# Replacements in a minibinder against an AIG2-like domain protein

The target was a gamma-glutamylcyclotransferase AIG2-like domain-containing protein from Rhodobacterales.

Target sequence: MTNFFGYGSLVNLKTHKYLNPHPTEIEGWKREWVSSSIHNIAFLSVIPCNFTILQGMRASTKNIGWHALDSRETGYKRHDLPQYGMQMYIGDPAYIDKNIKKPILLSYLDCVIQGFYQHFGREGVAAFFQTTNNWDHPILDDRNSPQYPRSTILSENELNLVNKHLENL

Starting binder sequence: DIIRKMLEEILELFGLNLSEEDKEEWIEEELKEYKKLRKDSGKLSEEELKEFINKSYDRLHEFYEKKHGRPTPYS

Folding the sequences together gives this model.
């Protein structure tokens, strides 16, 4: 099995060059913010959620291999989605701190939203917010000096879109 | 050379925001590691090269963290 399903930054094709990327969706899962036990940040994971449609990106590891992707996804474990012929990364409980709400890096969120906007449009961005739990984490505005290693440059329209949704939280 | 080109491709793949100076530093550190490993044979086997490249992915994340003193959130 060589296909993966990305639901966060892997949706943004500026962050990787895996083979045959294709926008897709899976049923029965919802995104959530969780705090890292080893870093002072929140990151995206998923949790089972009946009747929920989760948009994301299908791609293949055939060109580069699983080790490179596993190295990128430190702190996660691979989970089989056999009915889709894919694997996805779920936050490893050993690397999640349930006791504190660590900050979401805005540079990370910007990168993710840009990916959803590019592939699913304005409706896809709205769906991202509707299918993501735990927005009660603080948001650290690091746009002037991005801390997310794969941060991207957003257009004015993209920045306005992210800001608009954040105001509605 | 071939190893340098492979290391340049690793940097392109991961899209880490590193300066060109820092990228060159990491490449030189990895080339030094490669030369240490091939000392006796002059060349790594296919399996040894694959193992070297896999470890280079891991060391790139460590290098980034060392340079910026901050975590590398993923996915």
């Amino acid at each position: 099995m060589t296909n993966f399903f990305g639901y966060g930054s892997l949706v943004n094709l500026k962050t990787h060059k895996y083979l045959n990327p294709h926008p897709t969706e899976i049923e029965g899962w919802k995104r959530e913010w969780v705090s890292s036990s080893i870093h002072n940040i929140a990151f995206l994971s998923v949790i089972p959620c009946n009747f929920t449609i989760l948009q994301g990106m299908r791609a293949s590891t055939k060109n580069i291999g699983w080790h490179a992707l596993d190295s990128r996804e430190t702190g996660y474990k691979r989970h089989d989605l056999p009915q889709y012929g894919m694997q996805m990364y779920i936050g490893d409980p050993a690397y999640i701190d349930k006791n504190i709400k660590k900050p979401i890096l805005l540079s990370y969120l910007d990168c993710v939203i840009q990916g959803f906007y590019q592939h699913f449009g304005r409706e896809g961005v709205a769906a991202f917010f509707q299918t993501t739990n735990n927005w009660d984490h603080p948001i650290l505005d690091d746009r002037n000096s991005p801390q997310y290693p794969r941060s991207t440059i957003l257009s004015e329209n993209e920045l306005n879109l992210v800001n608009k949704h954040l105001e509605n939280l | 050379d071939i190893i340098r080109k492979m290391l340049e491709e690793i940097l392109e793949l991961f899209g880490l925001n590193l300066s060109e100076e820092d990228k060159e530093e990491w490449i030189e550190e990895e080339l030094k590691e490669y030369k240490k490993l091939r000392k006796d044979s002059g060349k790594l086997s296919e399996e040894e090269l694959k193992e070297f490249i896999n470890k280079s992915y891991d060391r790139l994340h460590e290098f980034y963290e060392k340079k910026h003193g901050r975590p590398t959130p993923y996915s």

All structures and binding outcomes described here were computed rather than measured.

## N17V

Following N17V, the binder was predicted to hold the target about as tightly as the starting design. Binder N17, in a loop, had hydrogen-bonded to the target's P149 backbone and to S151. Valine lost those side-chain bonds but kept the main-chain bond to P149 and still lay against its ring. New contacts from binder H61 to target R72 and binder Y74 to target H39 may have offset the loss. The starting sequence remained the working design.

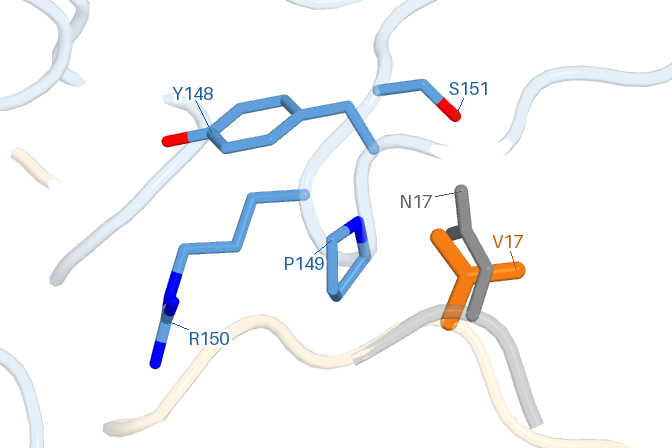
N17V beside target P149 and S151, with the old side chain in gray, the new one in orange and target residues in blue. Throughout, dashed lines are the polar contacts of just the one model drawn; the text counts only contacts that most of the models share.

## E65F

For E65F, the predicted call was no difference. Neither glutamate nor phenylalanine at this position in the binder's third helix made lasting contact with the target, which probably explains why so different a side chain went unnoticed. The replacement was not kept.

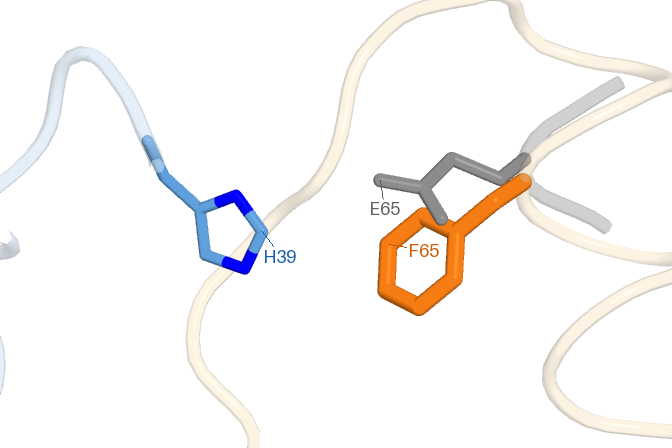
E65F with target H39.

## L13F+Y64S

The computed read on L13F+Y64S was probably no real change in affinity. In the binder's first helix, L13 had rested on target I64, and the larger phenylalanine also reached target K17 and Y18. In the third helix, serine gave up most of Y64's contact with target P149, while binder H68 came to lie against that proline. Gains and losses may have cancelled, but the replacements were not tested separately. The working design was unchanged.

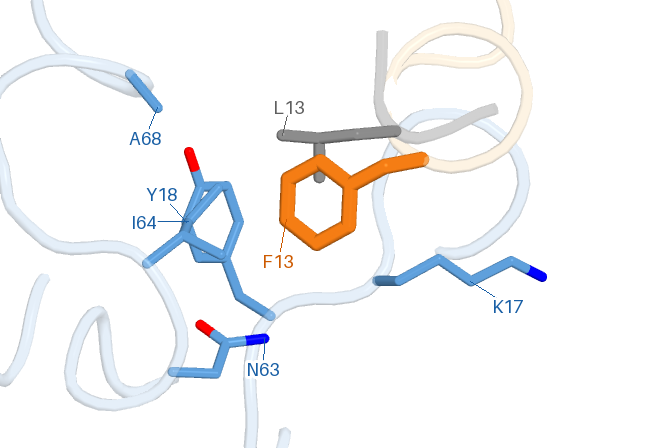
L13F with target K17, Y18 and I64.

## N17D+Y64F

With N17D+Y64F, the binder was expected to bind less tightly. Binder N17 and Y64 had both met target P149, but the mutant could not be placed reliably on the target, so its contacts were unknown. Aspartate adds a negative charge and cannot donate hydrogen bonds as asparagine does, while phenylalanine removes tyrosine's hydroxyl. Either could have contributed, and the pair was dropped.

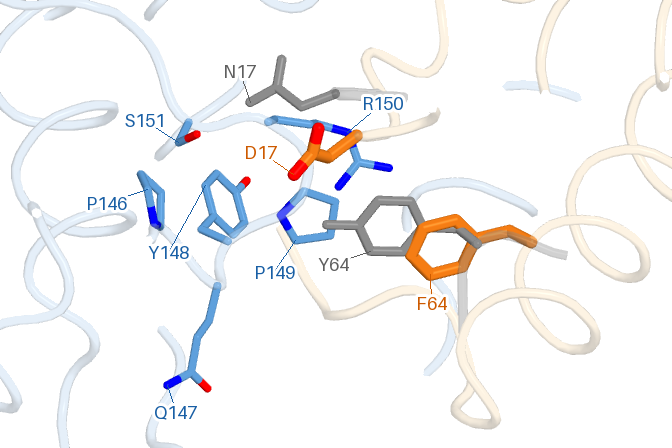
N17D+Y64F with the target loop from P146 to S151.

## P71D+Y74F

The predicted call on P71D+Y74F was better. Both positions lie in the binder's C-terminal tail. P71 had leaned on target H39, whereas aspartate only grazed H39, N40 and I41. Binder Y74 had made glancing contacts, but phenylalanine settled against target R72 and P149, with a backbone hydrogen bond to R150.

Nearby, binder R70 gained a backbone bond to target H39, and binder S75 exchanged its backbone partners. A wholly nonpolar ring may have sat more comfortably between the proline and the arginine's hydrocarbon stem, although neither replacement could be credited alone. This mutant became the working design.

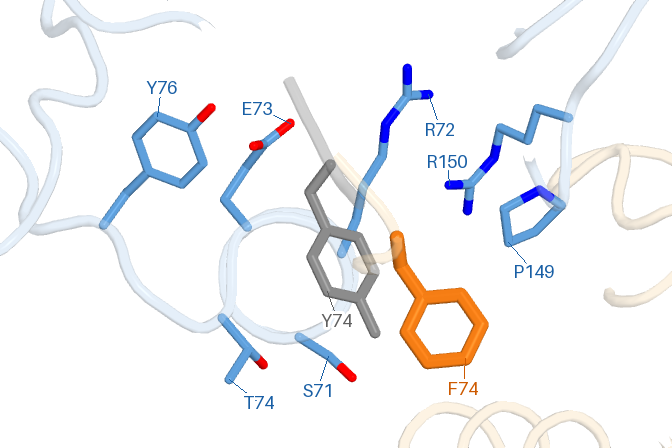
Y74F with target R72, P149 and R150.

## S75R

The read on S75R was a probable loss in computed affinity. The binder's terminal serine had hydrogen-bonded to target Y76 and, through its backbone, to S9, R72 and Y148. Arginine kept most of these links and reached target F43 and T74, but the main-chain bond to R72 disappeared, as did binder P73's contact with target H39. The long side chain may have unseated the tail, and serine was retained.

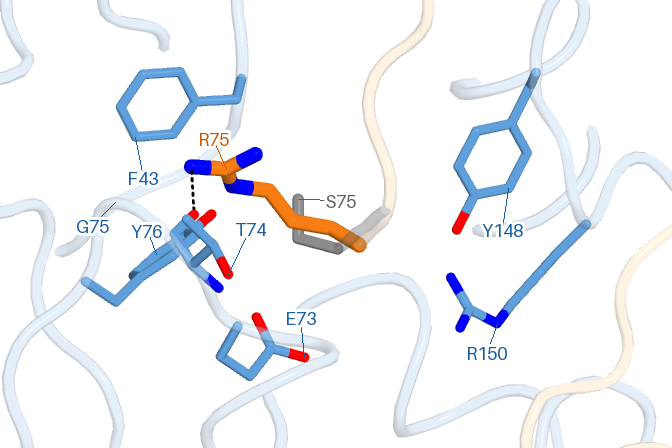
S75R with target F43, T74, Y76 and Y148.

## D58V

Following D58V, the binder was predicted to bind less tightly than the working design. D58, in the binder's third helix, had hydrogen-bonded to H67 and S71 on a target helix. Valine cannot form such side-chain bonds and merely brushed S71, suggesting that this patch favored a polar partner. Aspartate stayed.

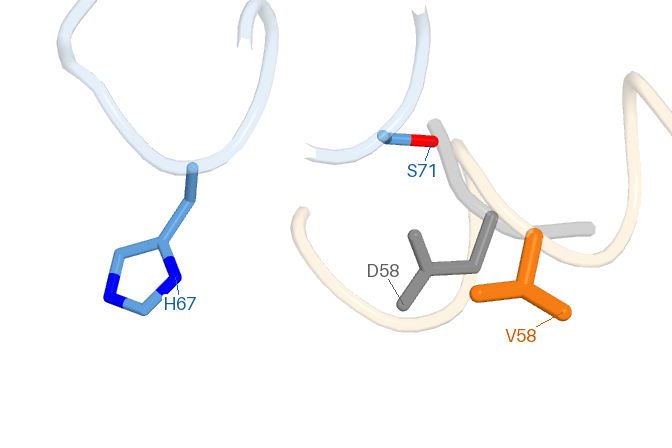
D58V with target H67 and S71.

## N17H

For N17H, the modelled verdict was worse. Histidine kept the main-chain bond to target P149 but lost asparagine's side-chain bonds and its close fit against the proline. Binder P73 also left target H39. Valine had given up the same bonds without penalty in the starting design, so the ring's bulk or the poorer fit at P149 may have mattered more. The mutant was set aside.

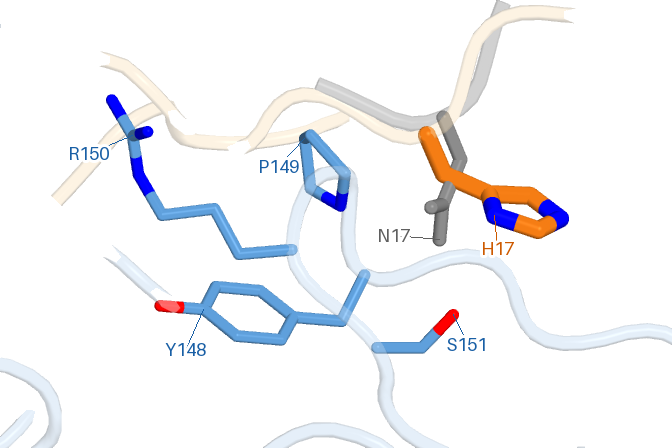
N17H with target P149 and S151.

## L16Q

L16Q probably caused a large loss in predicted affinity. L16, in the loop after the binder's first helix, had nestled against target P149 and R150. With glutamine, no dependable binding arrangement emerged. A polar amide may have been a poor substitute on this hydrocarbon surface, or leucine may have helped shape the binder's own loop. Leucine was kept.

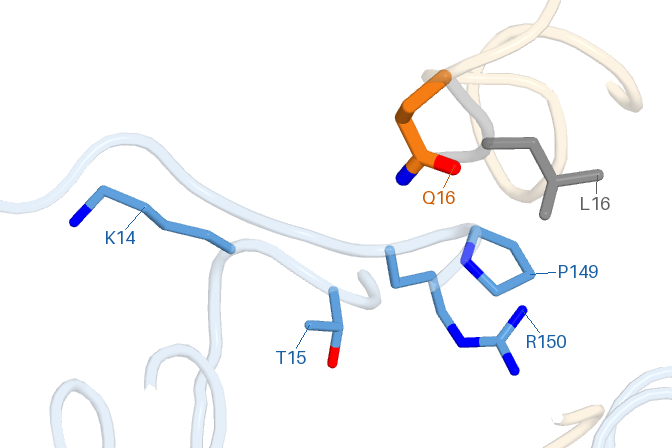
L16Q with target K14, T15, P149 and R150.

## H61N

After H61N, the binder was expected to grip the target less tightly. H61, in the binder's third helix, had lain against target S71 and R72 and hydrogen-bonded to the backbone and side chain of S71. The smaller asparagine kept only the bond to the backbone. Binder L16 also lost touch with target P149 and R150, and binder L13 with target K17. New contacts from binder F14 and Y57 evidently did not compensate for what may have been a wider shift. Histidine remained.

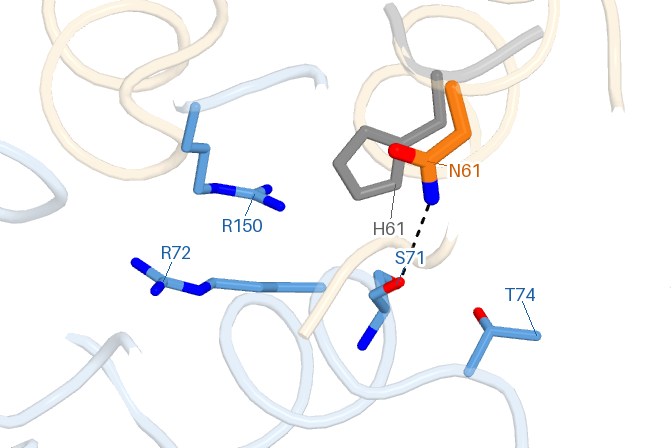
H61N with target S71 and R72.

## L13R+Y64E

The predicted call on L13R+Y64E was far worse. Binder L13 had touched target K17 and I64, and binder Y64 had covered target P149. The mutant gave no trustworthy model of the complex. Both replacements put charges where largely nonpolar contacts had been, and arginine might also have been repelled by target K17. Their shares of the loss could not be separated, and neither was kept.

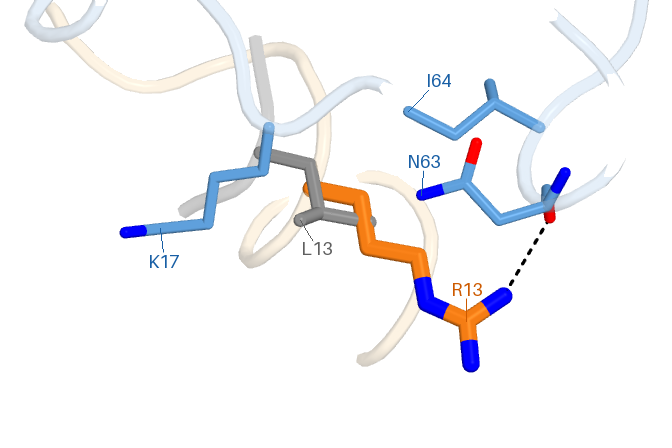
L13R with target K17, N63 and I64.

## N54T

The read on N54T was a likely drop in modelled affinity. N54, in the binder's third helix, had touched target H67 and hydrogen-bonded to it through the main chain. Threonine kept the touch but lost the bond, perhaps because its branched side chain suits a helix poorly and shifted the backbone. Binder H61 also lost a bond to target S71, although binder S75 gained one to target E73. Asparagine was retained.

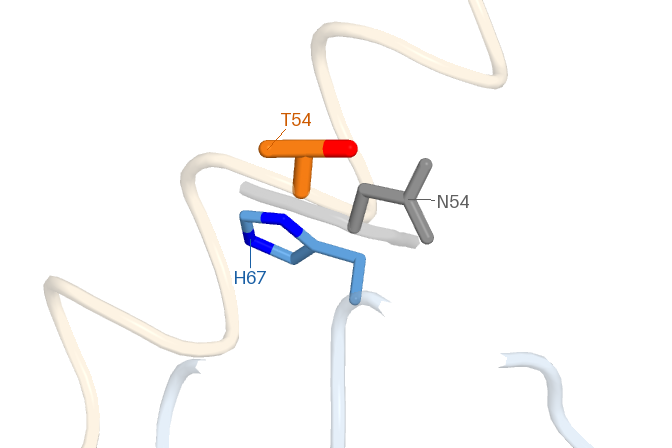
N54T with target H67.

## L13V

Following L13V, the binder was predicted to bind much more tightly. Leucine had rested against target K17 and I64, whereas valine's shorter side chain touched only I64. Binder F14 gained contact with target R72 and binder S75 bonded to target E73, while binder H61 loosened from target S71 and binder T72 left target Q147.

A compact hydrophobic residue may have let the end of the first helix seat better, though the contacts did not account for the size of the gain. This mutant became the working design.

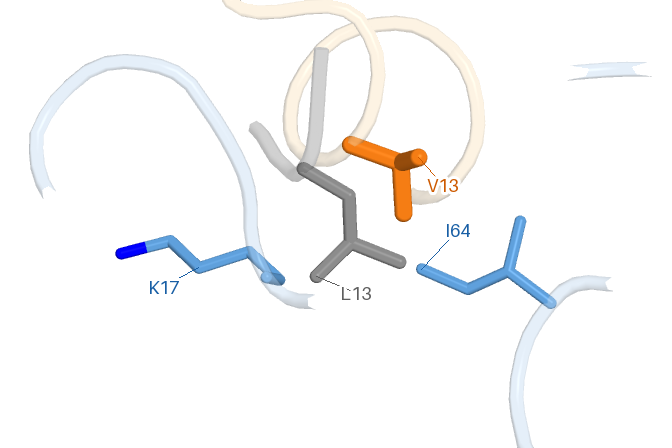
L13V with target K17 and I64.

## E12N+F74V

For E12N+F74V, the computed call was no difference. Binder E12, in the first helix, had formed a salt bridge with target K17 in the starting design but by now only skimmed it, as did asparagine. Valine at binder position 74 kept the backbone bond to target R150 and lost the ring's contact with R72. Binder H61 regained contact with target S71 and R72, possibly compensating. The pair was not adopted.

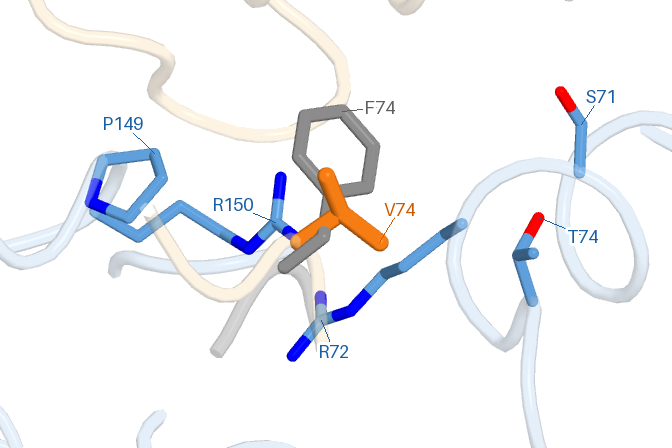
F74V with target R72, P149 and R150.

## F14Q

F14Q probably made no real difference to predicted affinity. F14, just past the binder's first helix, had lain against target S71 and R72. Glutamine traded that for a hydrogen bond to the backbone of target A68 and preserved the main-chain bond to R150. The salt bridge from binder E12 to target K17 returned, and binder D71 bonded to target N40. Polar gains seemed to balance the lost ring, and phenylalanine stayed.

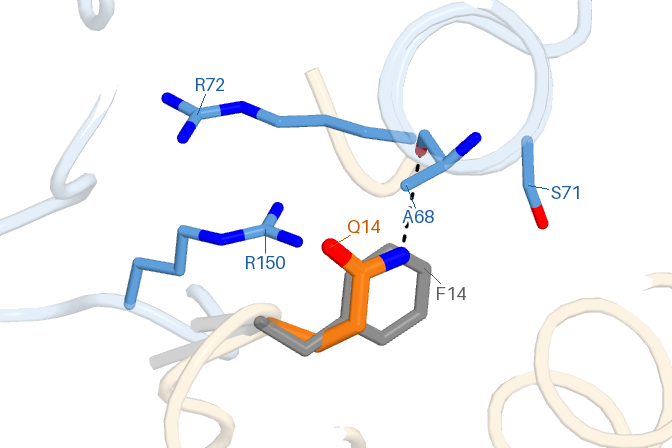
F14Q with target A68, S71, R72 and R150.

## F74V

With F74V alone, the binder was expected to bind far less tightly. Valine again kept the backbone bond to target R150 and lost contact with R72, this time with no gains elsewhere. It may have been too short to fill the space left by the ring. The same replacement had been neutral alongside E12N, however, and the contacts did not explain so large a gap. The mutant was dropped.

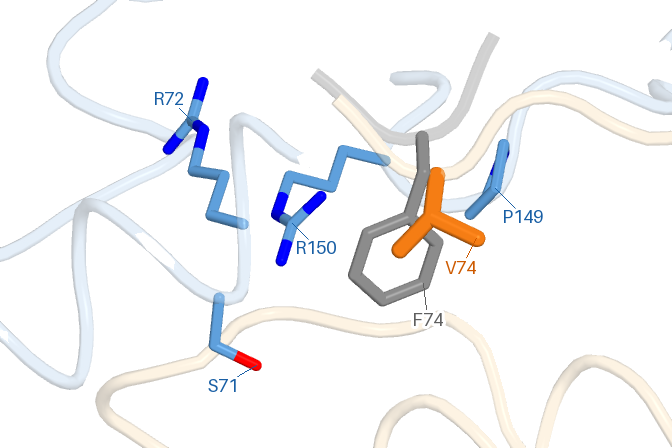
F74V with target S71, R72, P149 and R150.

## F74L

The predicted call on F74L was better. Leucine also gave up contact with target R72, but it reached P149 and held the backbone bond to R150. Binder Y57 gained contact with target I64, and binder H61 again lay against and hydrogen-bonded to target S71. Longer than valine and more flexible than phenylalanine, leucine may have filled the site while letting the third helix settle. It was carried forward.

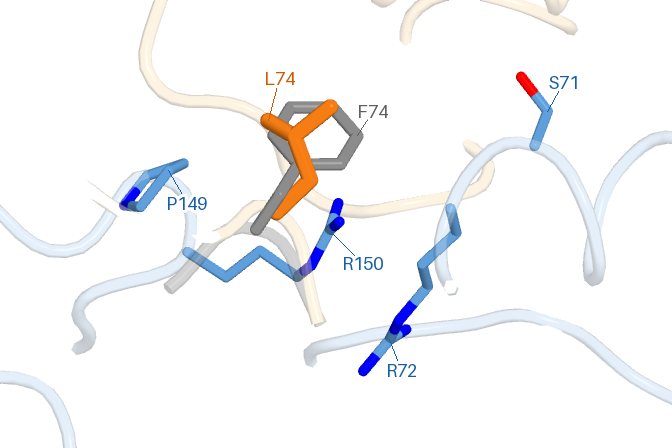
F74L with target R72, P149 and R150.

## The final design

The best design overall carried L13V+P71D+Y74L relative to the start. It was predicted to bind far more tightly than the starting design, with a confidently modelled interface.

Final binder sequence: DIIRKMLEEILEVFGLNLSEEDKEEWIEEELKEYKKLRKDSGKLSEEELKEFINKSYDRLHEFYEKKHGRDTPLS

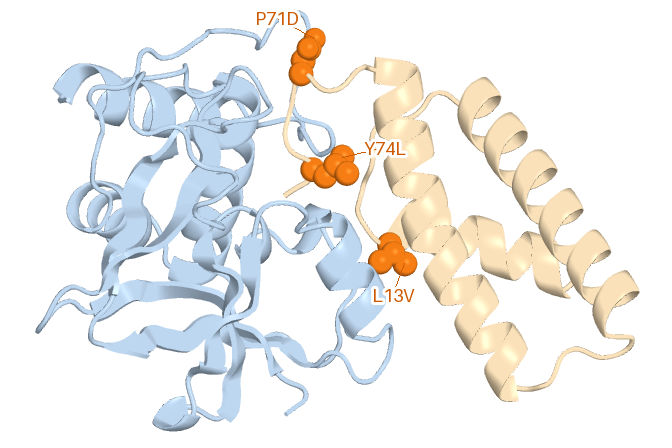
The final complex, with the target in pale blue, the binder in pale orange and the side chains that differ from the start as orange spheres.

## What this target wants from a binder

The predictions favored a binder that engaged both the target's I64 to R72 stretch and its Q147 to S151 loop. Against the former, they preferred a compact hydrophobic valine at binder position 13 and the polar N54, D58 and H61 facing target H67 and S71, with binder Y57 over target I64 and A68. Binder position 14 accepted phenylalanine or glutamine, both keeping a backbone bond to target R150.

Around target P149, the predictions favored leucine at binder positions 16 and 74, with binder Y64 and T72 adding contact. Binder position 17 suited asparagine, or valine in the starting design, and the small, polar S75 suited the end of the tail. Binder position 65 tolerated a drastic change.

The predictions disfavored glutamine at binder position 16, histidine at 17, threonine at 54, valine at 58, asparagine at 61, arginine at 75 and, on its own, valine at 74. They also argued against the charge-introducing pairs L13R+Y64E and N17D+Y64F, without showing which member of each was responsible.